Client: My target is a bacterial protein of the DUF1822 family, possibly just one domain of it: MSIIVTSEEIAQYRTELSEYSEALVALDVLEDCEGNLEDASISLAIQAGQEPDTSDRWIDGLAKRWRHVICQVELKEKLEEGLQGEAITALTASTSLPLKLATLVAIYVVRAGAESFCEPLQEKL

My starting binder is a nanobody: QVQLVESGGGLVQPGGRLRLSCAASGFTFGDYSMQWYRQSPGTERELVAAIGIKNGLTDYGDSVKGRFTISRDNAKTTVYLEMNSLKPEDTATYYCSALKGIREYWGRGTQVTVSS

Predicted starting complex, target first:
Amino acid sequence: MSIIVTSEEIAQYRTELSEYSEALVALDVLEDCEGNLEDASISLAIQAGQEPDTSDRWIDGLAKRWRHVICQVELKEKLEEGLQGEAITALTASTSLPLKLATLVAIYVVRAGAESFCEPLQEKL
Amino acid sequence: QVQLVESGGGLVQPGGRLRLSCAASGFTFGDYSMQWYRQSPGTERELVAAIGIKNGLTDYGDSVKGRFTISRDNAKTTVYLEMNSLKPEDTATYYCSALKGIREYWGRGTQVTVSS
Repeated sequence: MSIIVTSEEIAQYRTELSEYSEALVALDVLEDCEGNLEDASISLAIQAGQEPDTSDRWIDGLAKRWRHVICQVELKEKLEEGLQGEAITALTASTSLPLKLATLVAIYVVRAGAESFCEPLQEKL
Repeated sequence: QVQLVESGGGLVQPGGRLRLSCAASGFTFGDYSMQWYRQSPGTERELVAAIGIKNGLTDYGDSVKGRFTISRDNAKTTVYLEMNSLKPEDTATYYCSALKGIREYWGRGTQVTVSS
């Protein structure tokens, strides 16, 4: 099942990201997709010249590809607190993600719960 | 059944080299990005290297940049890790992983030990 972000959640995110124009563009795309995070991420990836795979939940794979960055202590803690522009900026600085896609990845991690998302990297031998 | 089988680990002296292989079966290899992770006891798994489905799209952990090289051979359904200038800090269990969307597979790992 795709993650659906409600209109009220999008409005809250716009307030939190008001100084980040590229992030606000990502939220416009998310709203145009009726809150469907997968559809919005595919749309932005195509605009960025990428080749997303629509046959499997592509946003899940994208987030997991960068799990090793997302789960660094400082970034993980910021994402546990909610969606923040500083967290999105940090993600773009340490990955190849454009800020618009990083915004959707950050939303994905916030909705999944950063602790739960990072658990596979935290397994001990 | 999906399988990822790592091989090529072993004991090596500092400054030495090793080549790890990860043989994959049970899925369409060309559709998956491939990664190498490593883990020492008492620590979290860390990314060593990643390679996308397109040739040349690679990424490396900071501690291994310039020393390690990831590559893939889609015809042999195998991903490789060339490890040069090995250091004691590289001692770990090395795991291969495959990723496409929600689908994620892990190998059982191969031990690399760098010691005098």

Where does it sit?

Consultant: Against a largely helical site. The target's acidic Asp53 and Asp56 lie in a loop, followed by Gly61 and the basic Lys64, Arg65 and Arg67 in helical structure. The nanobody's CDR3 covers much of this, while its framework meets the target's His68, Leu121 and Gln122. Numbering is sequential along each chain, not by an antibody scheme. All structures here are computed, and each effect comes from comparing predicted interfaces, not from measurement.

Client: What happens with G101L and I102G in CDR3?

Consultant: They are predicted to diminish binding sharply. In the starting design, the binder's Gly101 hydrogen-bonds to the target's Gly61, backbone to backbone, and Ile102 rests against the target's Arg57. The variant has no reliable placement, but leucine plausibly crowds that close approach.

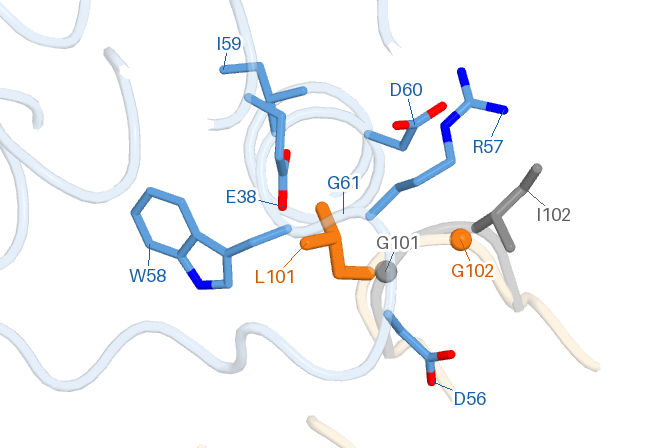
G101L and I102G overlaid on the earlier pose near the target's Arg57 and Gly61, with old side chains gray, new ones orange and target residues blue. In every panel, a dashed line is a polar contact in that particular model; the text counts only contacts that most of the models share.

Client: And A50P, G101Y and E104Q?

Consultant: That variant comes out far behind in the prediction, with no dependable pose. The binder's Ala50, in CDR2, only grazes the target's Arg65. Tyrosine adds bulk at 101, and glutamine removes the charge that pairs the binder's Glu104 with the target's Arg67.

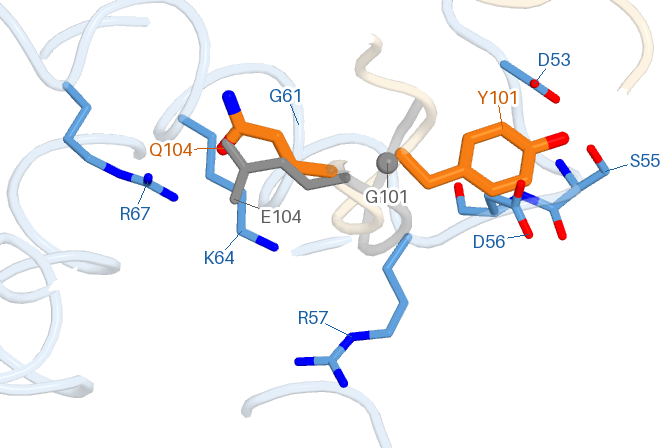
G101Y and E104Q overlaid on the earlier pose near the target's Gly61 and Arg67.

Client: What about D59L, L99H and G101A?

Consultant: Expect them to hurt badly. The binder's Asp59, in CDR2, forms a salt bridge with the target's Arg65, and Leu99 nestles against the target's Gly61, Lys64 and Arg65. The variant's position is uncertain, and with both of those changed, the alanine alone cannot be blamed.

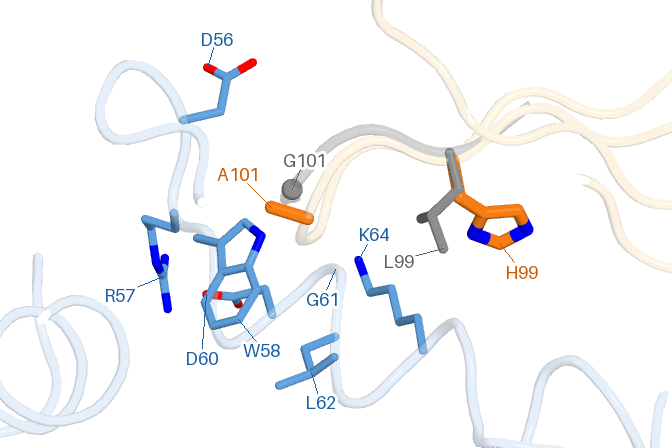
G101A and L99H overlaid on the earlier pose near the target's Gly61 and Lys64.

Client: How do L99F, G101P and E104N fare?

Consultant: They are expected to reduce affinity greatly, and no trustworthy pose emerges. Proline lacks a backbone NH and restricts the loop, which may disrupt the bond to the target's Gly61. Neutral asparagine cannot keep the salt bridge to its Arg67.

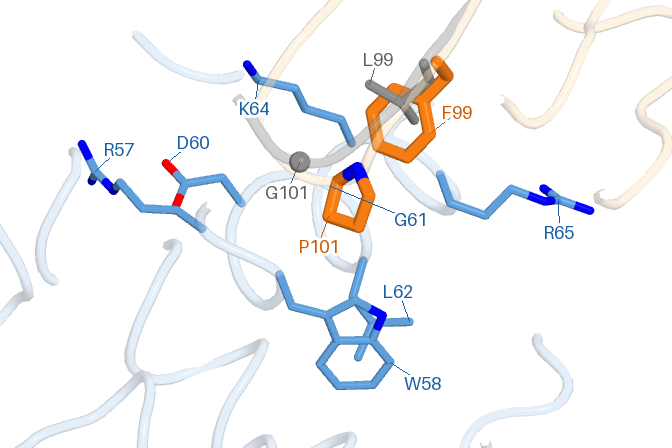
G101P and L99F overlaid on the earlier pose near the target's Gly61, Lys64 and Arg65.

Client: Suppose we make D59E and L99E?

Consultant: Predicted binding diminishes steeply, without a settled pose. Acids might seem suited to the target's Lys64 and Arg65, but their side chains have greasy stems, which leucine probably covers better than glutamate.

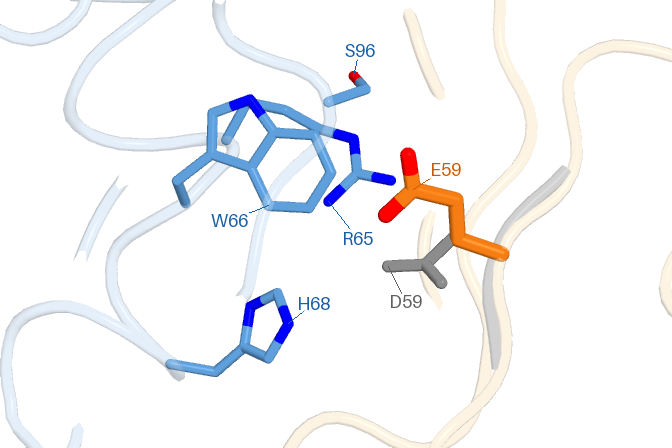
D59E overlaid on the earlier pose near the target's Arg65 and Trp66.

Client: And D59E with K100P and R103G?

Consultant: These fall far behind in the prediction. The binder's Lys100 pairs with the target's Asp53 and Asp56, and its Arg103 with Asp56. No convincing complex forms, perhaps because both positive charges facing that acidic loop are gone.

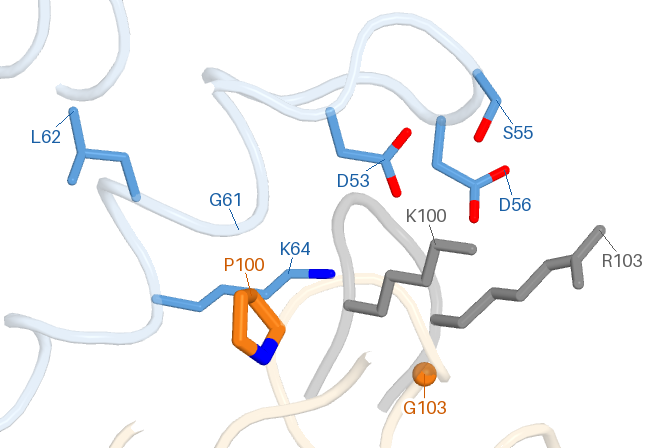
K100P and R103G overlaid on the earlier pose near the target's Asp53 and Asp56.

Client: What do L99W and I102Y do?

Consultant: They are expected to hurt severely. The binder's leucine and isoleucine lie close against the target's Gly61 and Arg57 respectively. Large rings may not fit there, though no reliable pose shows it.

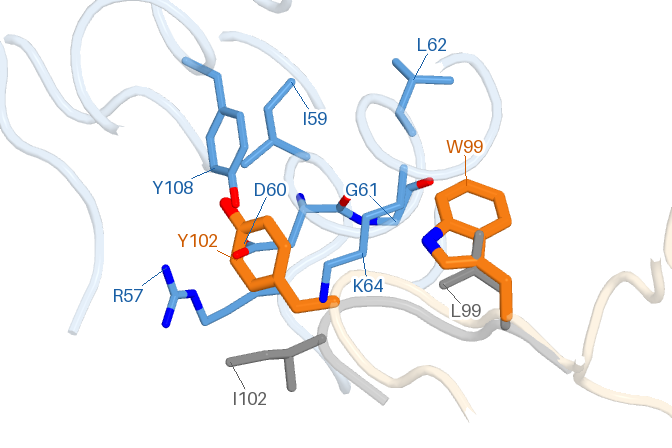
I102Y and L99W overlaid on the earlier pose near the target's Arg57, Gly61 and Lys64.

Client: What about S33T and I102P?

Consultant: This pair is predicted to boost binding, and it becomes the best design so far. The binder's Pro102 keeps isoleucine's contact with the target's Arg57 and its backbone hydrogen bond to Lys64, and now also touches Asp56 and Asp60. The compact ring may fit more snugly and steady the loop. Position 33, in CDR1, has no lasting target contact either way, though an indirect contribution is possible.

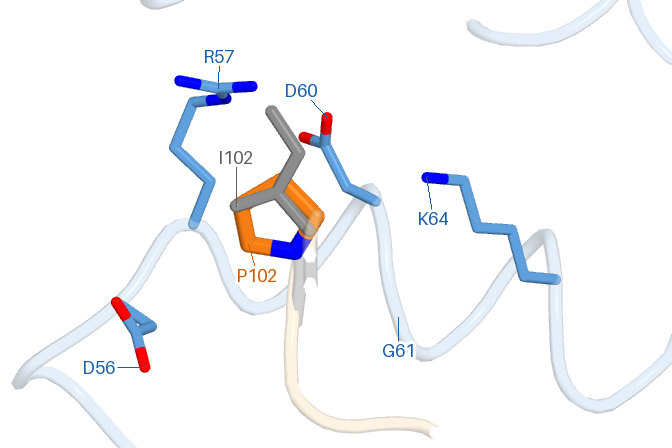
I102P with the target's Asp56, Arg57, Asp60 and Lys64.

Client: Building on that, P102E and R103Y?

Consultant: Expected affinity is greatly reduced, and the placement becomes unreliable. Glutamate would put a negative charge by the target's Asp56 and Asp60, while tyrosine gives up the salt bridge to Asp56.

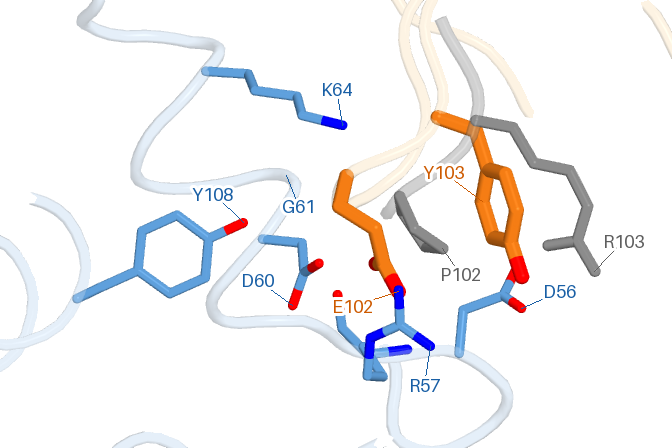
P102E and R103Y overlaid on the earlier pose near the target's Asp56, Arg57 and Asp60.

Client: And A50R, K100D and E104L?

Consultant: The prediction puts them far behind, with no credible pose. Each looks electrostatically unfavorable. Arginine approaches the target's Arg65, aspartate faces the acidic loop that the binder's Lys100 now only brushes, and leucine cannot pair with the target's Arg67.

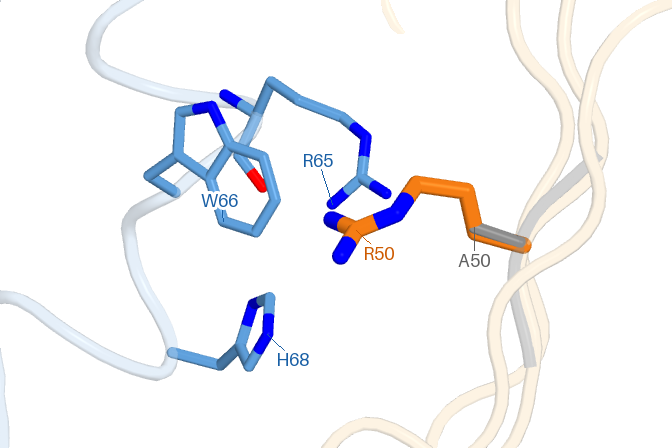
A50R overlaid on the earlier pose near the target's Arg65 and His68.

Client: How about D59T and K100R?

Consultant: They are expected to hurt. The binder's Arg100 gains a salt bridge to the target's Asp53 and a hydrogen bond to Ser55, but Thr59 offers the target's Arg65 only a hydrogen bond in place of a salt bridge. That loss may outweigh the gain.

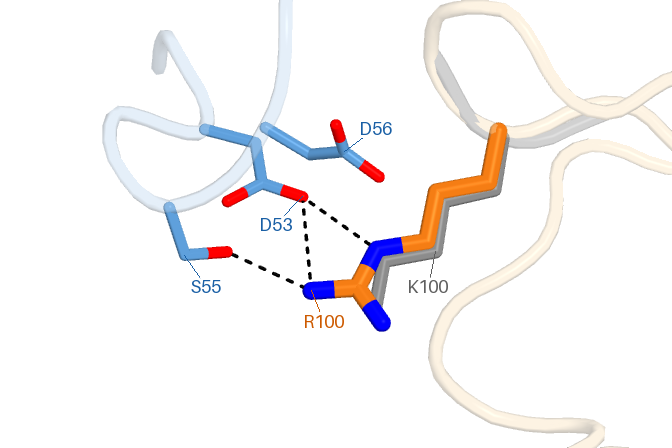
K100R with the target's Asp53, Ser55 and Asp56.

Client: What follows from G101R and P102N?

Consultant: A large drop in predicted binding, with the pose left unresolved. Arginine needs room where the binder's glycine meets the target's Gly61, and asparagine gives up the proline ring lying against Asp56, Arg57 and Asp60.

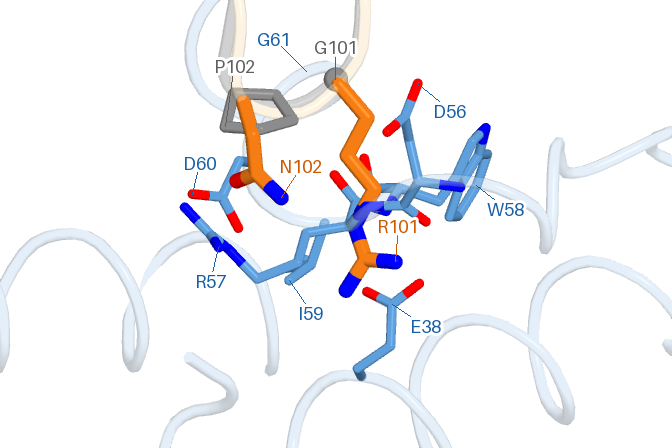
G101R and P102N overlaid on the earlier pose near the target's Asp56, Arg57 and Gly61.

Client: And A50L, L99F and G101R?

Consultant: They too come out far behind in the prediction, lacking a dependable pose. All add bulk, at 50 near the target's Arg65, at 99 against Lys64 and Arg65, and at 101 against Gly61. Crowding is a reasonable guess.

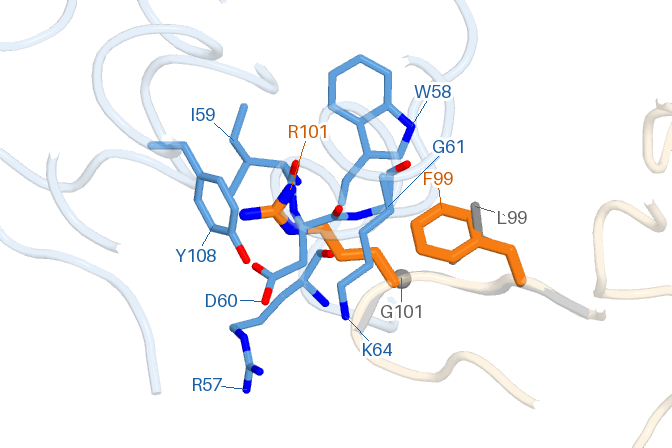
G101R and L99F overlaid on the earlier pose near the target's Gly61 and Lys64.

Client: What about A50E, G52L and I53P in CDR2?

Consultant: These are expected to enhance affinity, making this the best design so far. Where alanine hardly reached the target's Arg65, the binder's Glu50 lies against it and forms a salt bridge. Leu52 also meets Arg65, while position 53 still makes no stable contact. The binder's Asp59 loses its own bridge, so Arg65 trades partners and gains nonpolar cover. That probably explains the gain, though no mutation is isolated.

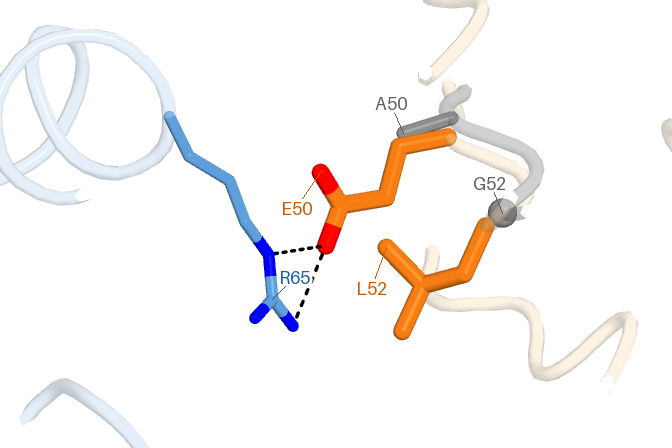
A50E and G52L with the target's Arg65.

Client: From there, G101E and E104P?

Consultant: They are predicted to diminish binding heavily, leaving no believable pose. Glutamate adds bulk and charge by the target's Gly61, and proline forfeits the salt bridge to its Arg67.

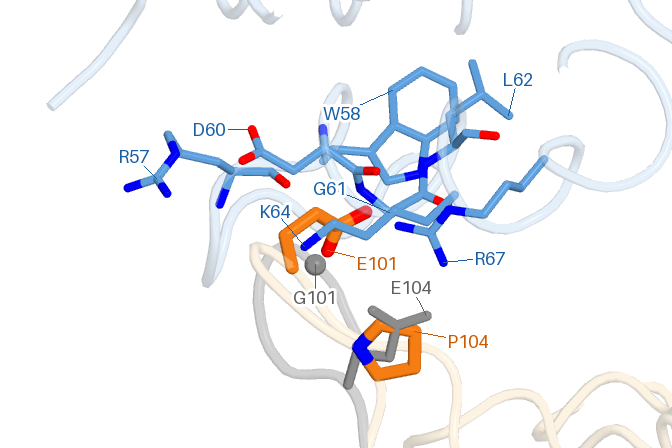
G101E and E104P overlaid on the earlier pose near the target's Gly61 and Arg67.

Client: How do D59T and K100F do?

Consultant: They are expected to hurt greatly. In the best design so far, the binder's Lys100 bridges to the target's Asp53, whereas phenylalanine merely leans on it. Position 59 loses only a faint touch on the target's Trp66. The pose shifts, parting the binder's Leu99 from the target's Gly61, and its Pro102 and Arg103 from Asp56. This suggests the charge at 100 helps anchor CDR3.

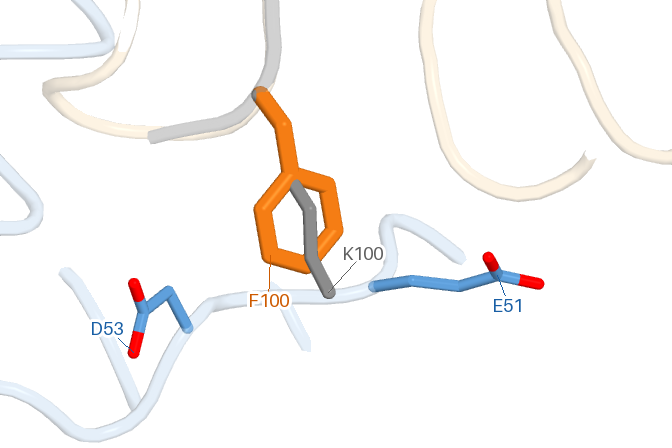
K100F near the target's Glu51 and Asp53, with the old binder overlaid on the new pose.

Client: And L99G, G101L and P102Y?

Consultant: The variant lands far behind in the prediction and cannot be placed reliably. Glycine removes the cover over the target's Lys64 and Arg65, while leucine and tyrosine may crowd its Gly61 and Arg57.

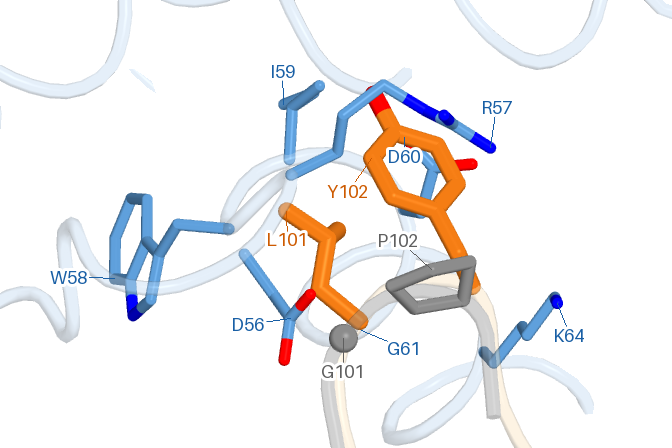
P102Y and G101L overlaid on the earlier pose near the target's Arg57, Asp60 and Gly61.

Client: Which design is best overall?

Consultant: The one carrying S33T, A50E, G52L, I53P and I102P. It comes out far ahead of the start in the prediction, though its modelled interface is only moderately certain. Its sequence is: QVQLVESGGGLVQPGGRLRLSCAASGFTFGDYTMQWYRQSPGTERELVAEILPKNGLTDYGDSVKGRFTISRDNAKTTVYLEMNSLKPEDTATYYCSALKGPREYWGRGTQVTVSS

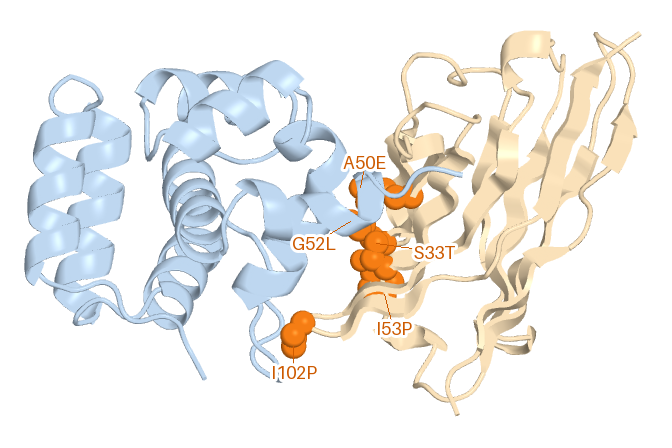
The whole final complex, with the target pale blue, the binder pale orange and side chains that differ from the start as orange spheres.

Client: So what does this target want from a binder?

Consultant: The predictions favor a close-fitting CDR3 with matched charges. That means the binder's Leu99 against the target's Lys64 and Arg65, Gly101 against Gly61, and compact Pro102 by Arg57 and Asp60. They favor positive side chains at 100 and 103 for the target's Asp53 and Asp56, and an acid at 104 for Arg67. In CDR2, they favor Glu50 with nonpolar Leu52 around the target's Arg65. The framework completes the interface, with Tyr37 and Arg45 on the target's Leu121, Glu44 on Gln122, Gln39 on Glu123 and Leu47 on His68.

The predictions disfavor replacing the binder's Gly101 or Leu99, putting aromatic residues at 102, and removing the CDR3 charges. Because those mutations always come in combinations, the pattern is firmer than the verdict on any single one.